Interviewer: The target is an HTH arsR-type domain-containing protein from Paracoccaceae.

Target sequence: MKPSKTQERNAAFFNALSHRRRQMLCEILLKQGSNGLPYGALLYKSGLKTATLAHHLRFMDQGGILKRKQKGRETWISVDIAHLRNASIEFTQSVATV

Starting nanobody, numbered sequentially: QVQLQESGGGLVQAGGSLRLSCAASGSLDDAVFMGWYRQAPGKLRELVAAIIVGGLIEYADSVKGRFTISRDNAKNTVYLQMNSLKAEDTAVYYCNALQVSDGSYPLYWGQGTQVTVSS

A model of the two together, with the target as the first chain:
Amino acid sequence: MKPSKTQERNAAFFNALSHRRRQMLCEILLKQGSNGLPYGALLYKSGLKTATLAHHLRFMDQGGILKRKQKGRETWISVDIAHLRNASIEFTQSVATV
Amino acid sequence: QVQLQESGGGLVQAGGSLRLSCAASGSLDDAVFMGWYRQAPGKLRELVAAIIVGGLIEYADSVKGRFTISRDNAKNTVYLQMNSLKAEDTAVYYCNALQVSDGSYPLYWGQGTQVTVSS
Repeated sequence: MKPSKTQERNAAFFNALSHRRRQMLCEILLKQGSNGLPYGALLYKSGLKTATLAHHLRFMDQGGILKRKQKGRETWISVDIAHLRNASIEFTQSVATV
Repeated sequence: QVQLQESGGGLVQAGGSLRLSCAASGSLDDAVFMGWYRQAPGKLRELVAAIIVGGLIEYADSVKGRFTISRDNAKNTVYLQMNSLKAEDTAVYYCNALQVSDGSYPLYWGQGTQVTVSS
């Protein structure tokens, strides 16, 4: 039996959050509101090295929890709040109603 | 493996307040969801309030402005402050937590605590 598309999305989402640094990055970005932060500011606030931040952001991208938006010369990174909320709640709620 | 224990339920008059506690037997630092559900007789279990990863907080529309969810990480405890209680808030209240760790995402439930609001 093959995994459903929903099962694959859920696995990527939870894998993206299965690290304390990625949960920390979510908190940093969420504190900035819907606009998030430019990449350089995120690097500074996280205290991570460039390669380490890129590694964690790649996992978060794969989980669908980031948005990227070009604003002038900078790329701004924010949390996709709707997806973060919906994936967390819908999985938990579907188990609660069975 | 984590166990959750609710406390603080009971009988209260309409307009009153209760504070529910959900104590965890272990760390919930990795939890992506910590929440309160309730189930009234003959109804499905419904979400009341949740703390989601990154500090996002969600409430059911029916409790907004009256209920407040919070957590004390040092005590591994989640609270639900319930003010301005109504008869329709009568239910068994359950806490839960969804952790995410390498390859698994266990969901833990407490046993439930009864809240009864009388007029």

Designer: All structures and binding effects here are computed, and none has been tested by experiment.

Interviewer: What happens with D29→Q in the binder's CDR1 and G54→R in CDR2?

Designer: Predicted affinity rises sharply, and this mutant becomes the baseline. Position 29 goes from grazing target Q23 to grazing R20, while R54 finds no stable partner where glycine skimmed target E27 and L30. Other contacts shift, with binder R45 gaining a backbone hydrogen bond to target Q93. The direct contacts don't explain the gain, and neither mutation can be credited alone.

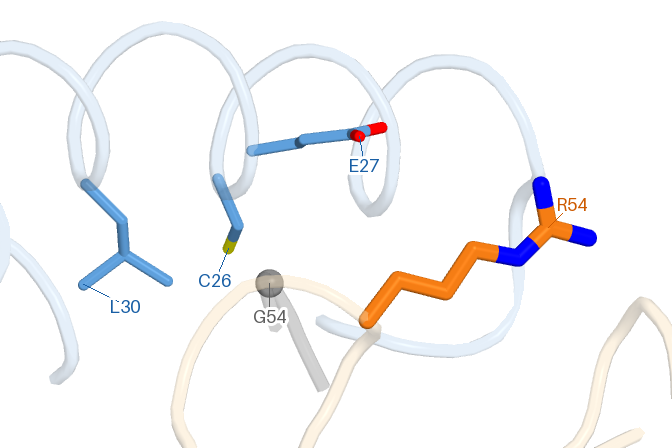
G54→R near target C26, E27 and L30, with the old side chain gray, the new one orange and target residues blue. Here and below, any dashes link polar atoms that lie close in one sampled model; a bond that most other predictions lack is treated as absent in the text.

Interviewer: And V100→F, in CDR3?

Designer: Computed binding goes down, so valine stays. It lies against target F14 and S18, whereas phenylalanine keeps only S18, and binder Y105 loses target F91. In this model, the larger ring seems not to settle into the hydrophobic patch.

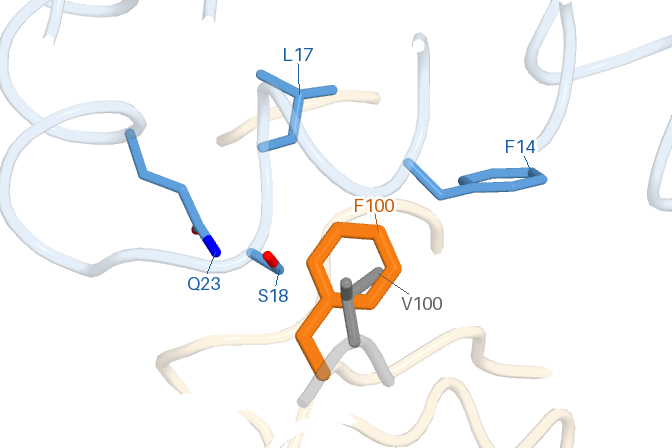
V100→F with target F14, L17, S18 and Q23.

Interviewer: How about L56→D in CDR2 with Y105→V in CDR3?

Designer: The calculation strongly disfavors the pair and finds no reliable pose. In the baseline, L56 rests on target I81, L84 and R85, and Y105 on target F14 and F91. Either adding charge to a largely nonpolar patch or removing an aromatic ring could be responsible.

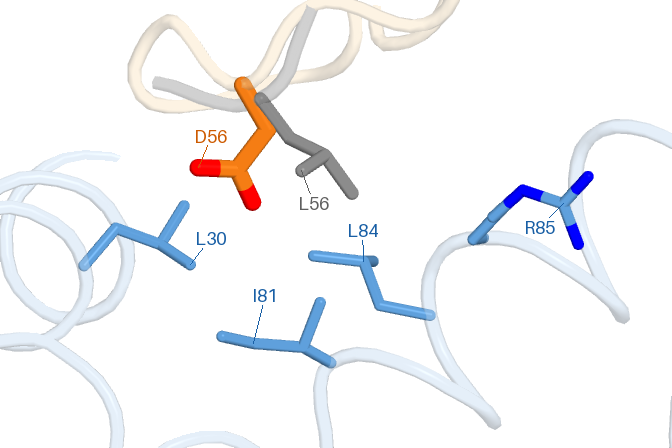
L56→D, overlaid on the earlier pose, with target L30, I81, L84 and R85.

Interviewer: What does V32→P do in CDR1?

Designer: Predicted affinity is about the same, and valine is kept. Both small, nonpolar side chains touch target L17, which may explain the tolerance, although binder F33 loses target I89.

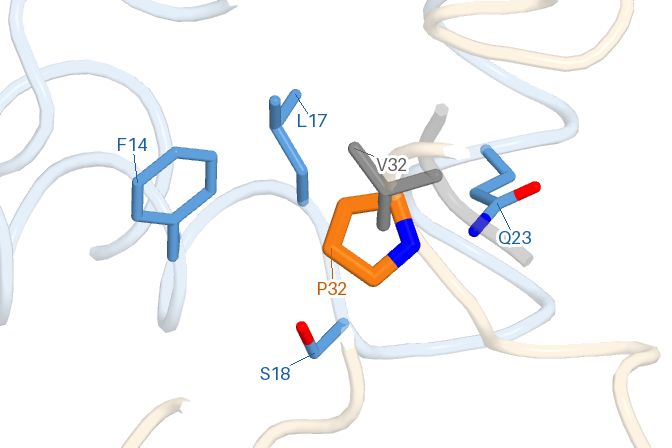
V32→P beside target F14, L17, S18 and Q23.

Interviewer: And V53→N, in CDR2?

Designer: The modelled interaction gets much weaker. Valine sits against target L17, while the mutant cannot be placed with confidence. Asparagine is similar in size but polar, so its amide may lack hydrogen-bond partners there.

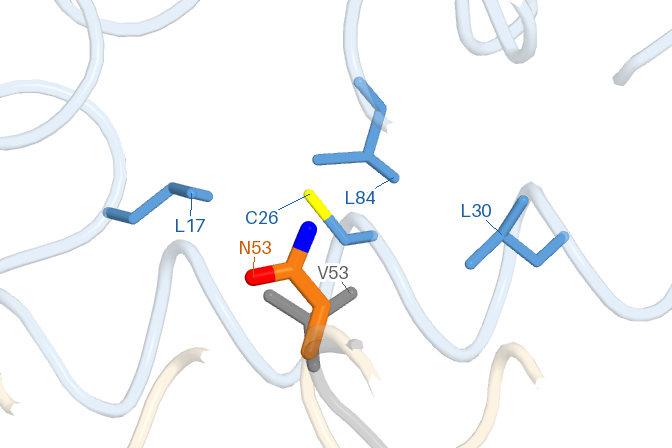
V53→N, overlaid on the earlier pose, with target L17, C26, L30 and L84.

Interviewer: What about G55→E, in the same loop?

Designer: Computed binding goes up, and E55 joins the baseline. Glycine only brushes target L30, but glutamate lies along E27, L30 and K31 and forms a salt bridge with K31. Binder R54 also comes to rest on target E27. Added surface and complementary charge plausibly outweigh the lost backbone hydrogen bond between binder D30 and target Q23.

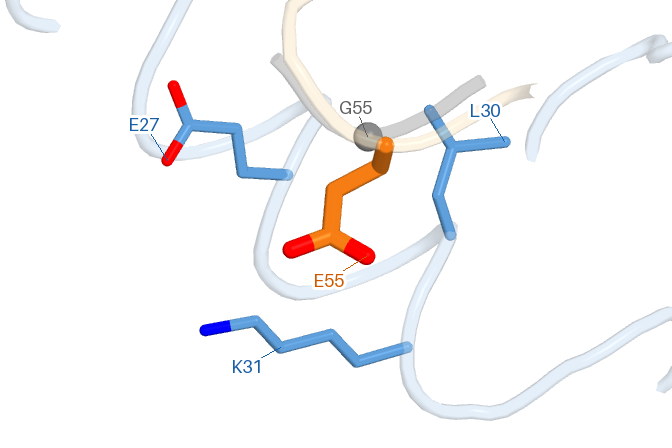
G55→E with target E27, L30 and K31.

Interviewer: Suppose E55→M is combined with V100→Y.

Designer: Predicted affinity falls steeply. Methionine still covers target E27, L30 and K31, but cannot form the salt bridge. Tyrosine keeps target S18 and loses F14. Either loss could matter, and neither mutation is kept.

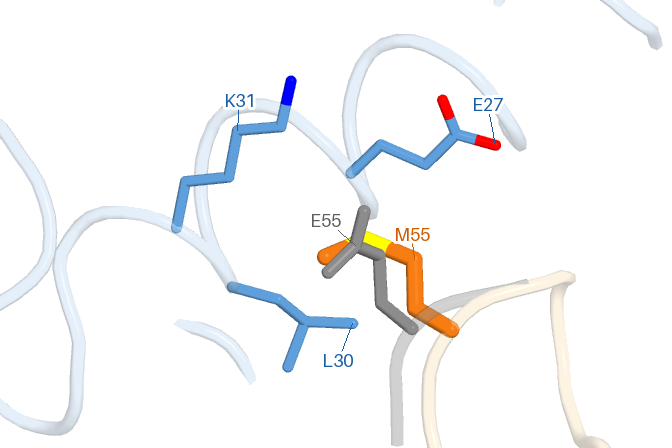
E55→M with target E27, L30 and K31.

Interviewer: How do D30→N in CDR1 and E58→P in CDR2 fare?

Designer: They are disfavored by the calculation. Position 30 only skims target Q23 either way. Proline still touches target R85 but gives up glutamate's salt bridge to it, and binder R45 loses its hydrogen bond to target Q93. The missing charge pair is a plausible cause, though it isn't isolated.

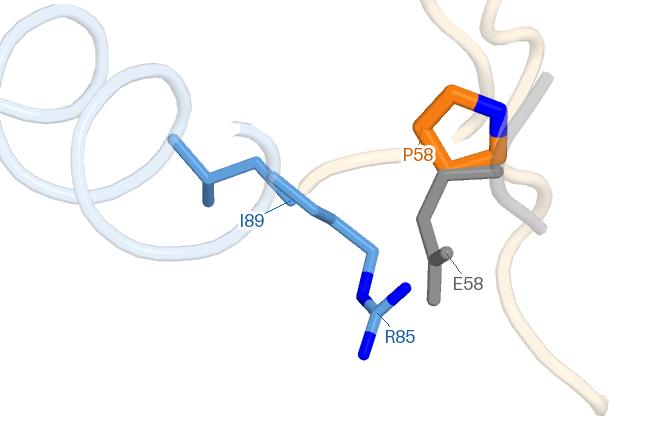
E58→P near target R85 and I89.

Interviewer: And L56→Y?

Designer: Computed binding hardly moves, so leucine remains. Tyrosine keeps the contacts with target I81 and R85 and adds L30. There seems to be room for a ring, but touching more of the target brings no clear benefit.

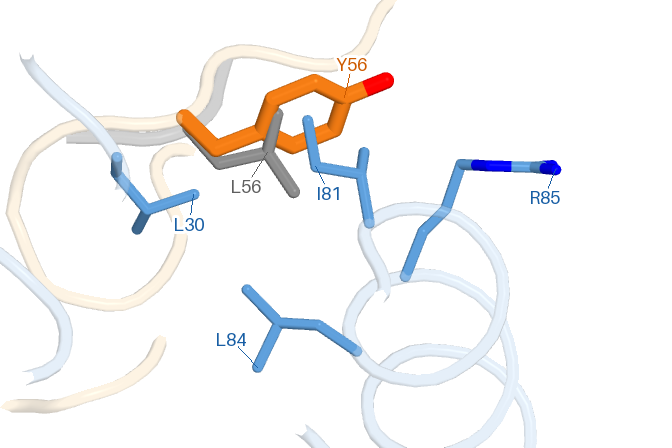
L56→Y among target L30, I81, L84 and R85.

Interviewer: What comes of F33→M in CDR1 together with R54→K?

Designer: The modelled interaction stays about as strong, and the baseline stands. Methionine holds target S88 and T92 but loses I89, which binder I52 and E58 pick up. Lysine stays against target E27 without the salt bridge that arginine makes in this baseline, while binder D30 gains one with target R20. These changes may offset one another.

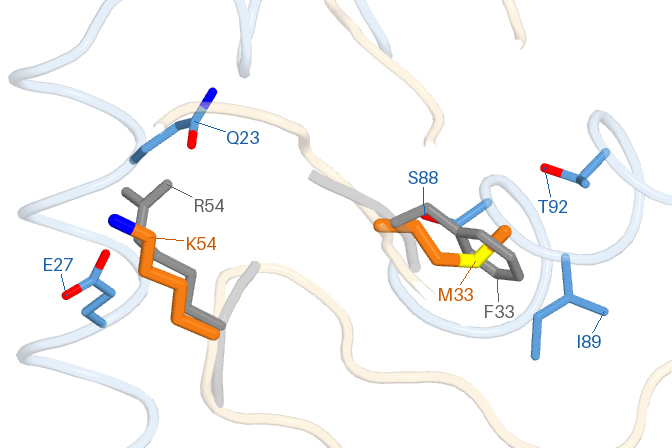
F33→M and R54→K with target Q23, E27, S88, I89 and T92.

Interviewer: What does V53→N do now that E55 is present?

Designer: Predicted affinity falls a long way. Here valine nestles against target C26 and L84, and the mutant again has no dependable pose. Those nonpolar neighbors probably suit an amide poorly.

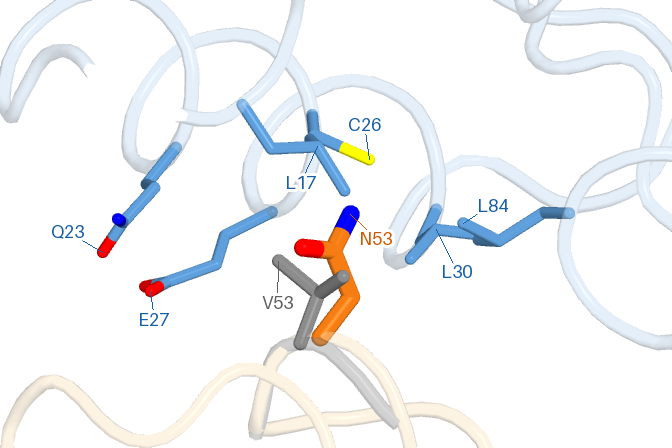
V53→N, overlaid on the earlier pose, with target L17, Q23, C26, E27, L30 and L84.

Interviewer: And D30→G?

Designer: The calculation has no real preference, so aspartate stays. Both residues make only glancing contact with target Q23, suggesting that this side chain contributes little in this baseline.

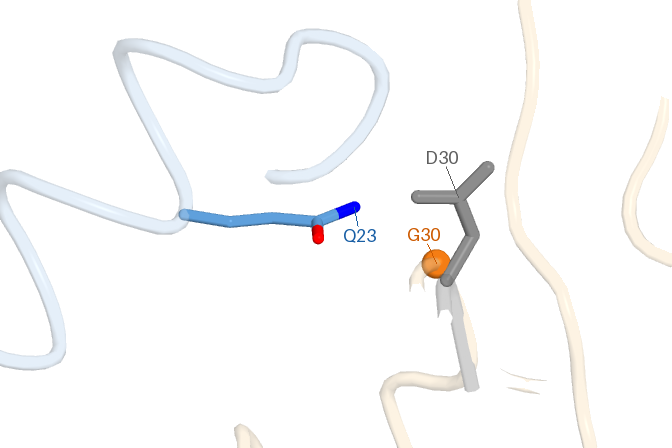
D30→G beside target Q23.

Interviewer: What about two tyrosines in CDR1, V32→Y and F33→Y?

Designer: Computed binding goes down sharply. In the baseline, V32 touches target Q23, and F33 lies on the target helix bearing S88, I89 and T92. The mutant docks differently: Y32 has no consistent partner, and Y33 meets target G40, A41 and Y44, with a hydrogen bond to E74. The added bulk or polarity may not fit the original site.

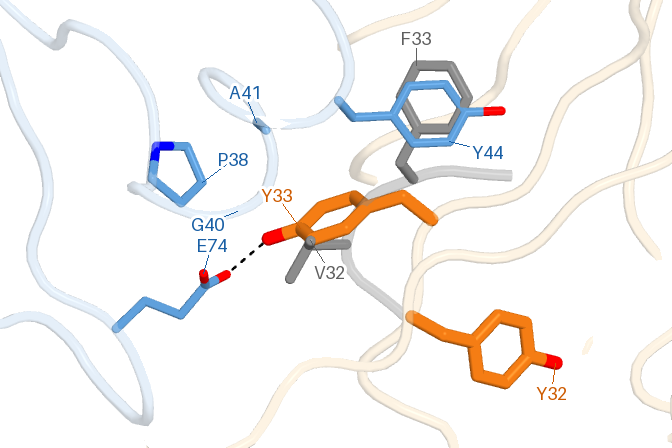
V32→Y and F33→Y, with the old binder overlaid on the new pose, near target P38, G40, A41, Y44 and E74.

Interviewer: How does R54→L compare with the baseline?

Designer: The modelled interaction gets far weaker. Leucine still touches target E27 but cannot pair with its charge, and neighboring binder E55 loses both its contact with E27 and its salt bridge to target K31. Arginine may therefore supply one charge pair while helping to position another.

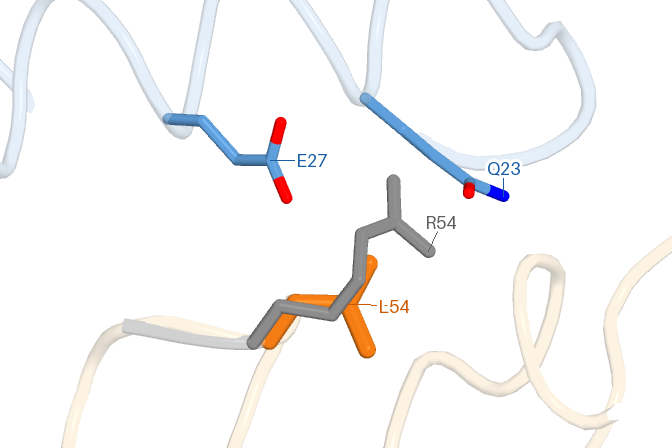
R54→L with target Q23 and E27.

Interviewer: And the charge reversal E55→K?

Designer: Predicted affinity falls. Lysine reaches the same target residues, E27, L30 and K31, but the salt bridge gives way to a positive charge beside K31. That suggests glutamate's charge matters beyond the surface it covers.

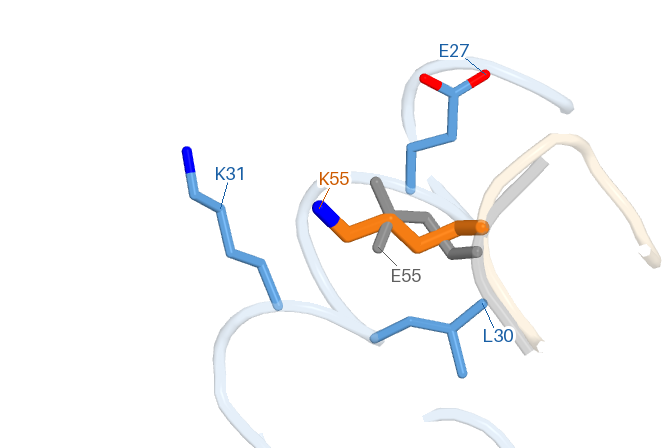
E55→K with target E27, L30 and K31.

Interviewer: What does V100→F do on the baseline carrying E55?

Designer: It is strongly favored by the calculation and is carried forward. Where valine touches only target F14 and S18, the ring now also reaches F13, L17 and F91, apparently filling an aromatic, hydrophobic pocket. Binder L98 gains target T92, while binder Y37 loses T92 and Q93. The earlier, disfavored F100 mutant differs only in having glycine at 55. Perhaps E55 changes how the binder sits, letting the ring enter, but the contacts don't establish that.

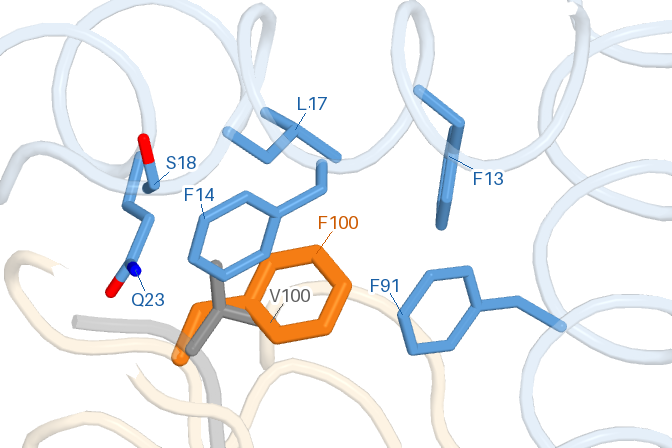
V100→F with target F13, F14, L17, S18, Q23 and F91.

Interviewer: And F100→I with S101→T, both in CDR3?

Designer: Computed binding goes down a great deal. Isoleucine retains target F14, L17 and S18 but misses F13 and F91, while position 101 stays at the fringe of the interface. Losing the ring's reach is the likelier cause, although threonine may contribute.

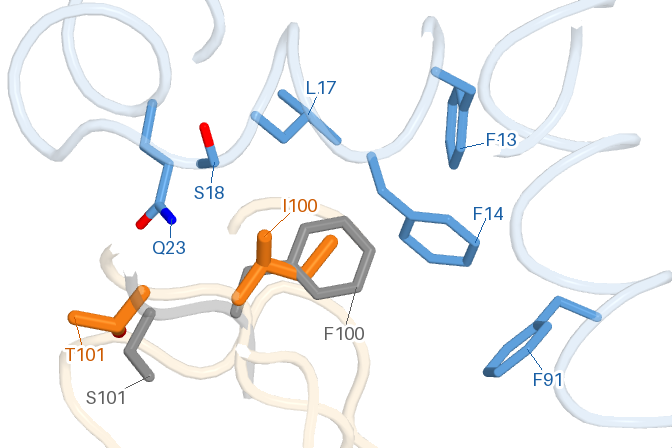
F100→I and S101→T with target F13, F14, L17, S18, Q23 and F91.

Interviewer: What about V53→N paired with D102→E in CDR3?

Designer: This mutant is heavily disfavored by the calculation, with no trustworthy pose. Baseline V53 fits against target Q23, C26 and L84, whereas D102 merely grazes target S18, so suspicion falls mainly on the asparagine.

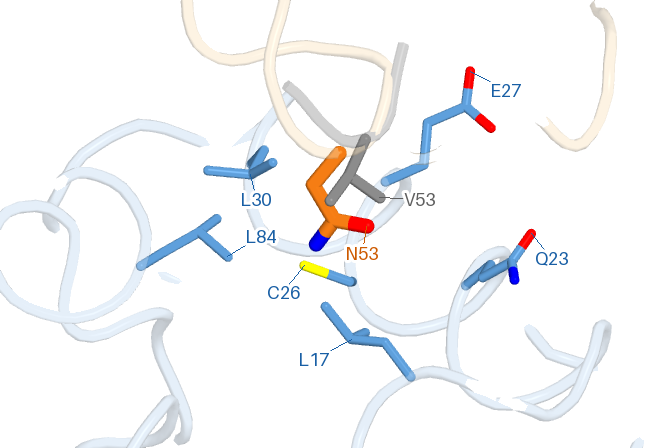
V53→N, overlaid on the earlier pose, with target L17, Q23, C26, E27, L30 and L84.

Interviewer: And V53→N alone on this baseline?

Designer: Predicted affinity again falls sharply, and the binder's placement is uncertain. Replacing the valine that meets target Q23, C26 and L84 is thus enough without D102→E, even with F100 present.

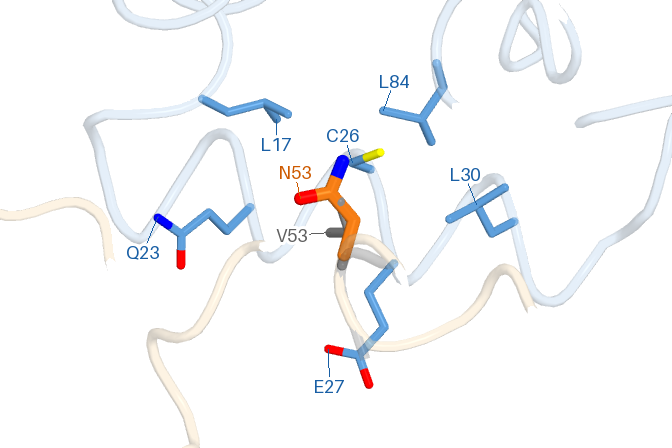
V53→N alone, overlaid on the earlier pose, with target L17, Q23, C26, E27, L30 and L84.

Interviewer: Which design comes out best overall?

Designer: The one carrying D29→Q, G54→R, G55→E and V100→F. Its predicted affinity is far above that of the starting nanobody, and its interface is modelled with confidence.

Final sequence: QVQLQESGGGLVQAGGSLRLSCAASGSLQDAVFMGWYRQAPGKLRELVAAIIVRELIEYADSVKGRFTISRDNAKNTVYLQMNSLKAEDTAVYYCNALQFSDGSYPLYWGQGTQVTVSS

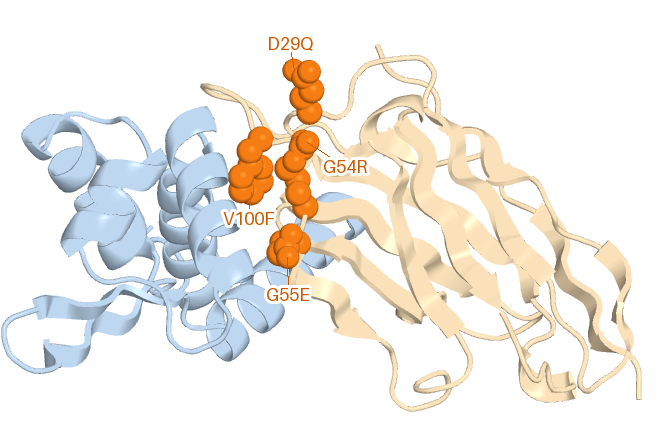
The final complex, with the target pale blue, the binder pale orange and side chains that differ from the start as orange spheres.

Interviewer: So what does this target want from a binder?

Designer: The predictions favor hydrophobic contact with its helices, bordered by matched charges. In CDR3, they favor phenylalanine at 100 against target F13, F14, L17 and F91, though that benefit appears only with E55 present. Binder L98, Y105 and L107 extend the contact across target F91, T92, V95 and A96, and F33 in CDR1 covers target S88, I89 and T92.

In CDR2, they favor small, nonpolar valine at 53 against target C26 and L84, and leucine or tyrosine at 56. Around those, positive R54 faces target E27, negative E58 pairs with target R85, and negative E55 lies by target K31. In the final model, however, E55 lacks that salt bridge and sits close to the like charge of target E27.

The calculation tolerates glycine at binder position 30 and proline at 32. It argues against asparagine at 53, leucine at 54 and lysine at 55. From paired mutations, with less certain blame, it also argues against aspartate at 56, proline at 58, isoleucine at 100 and tyrosines at both 32 and 33.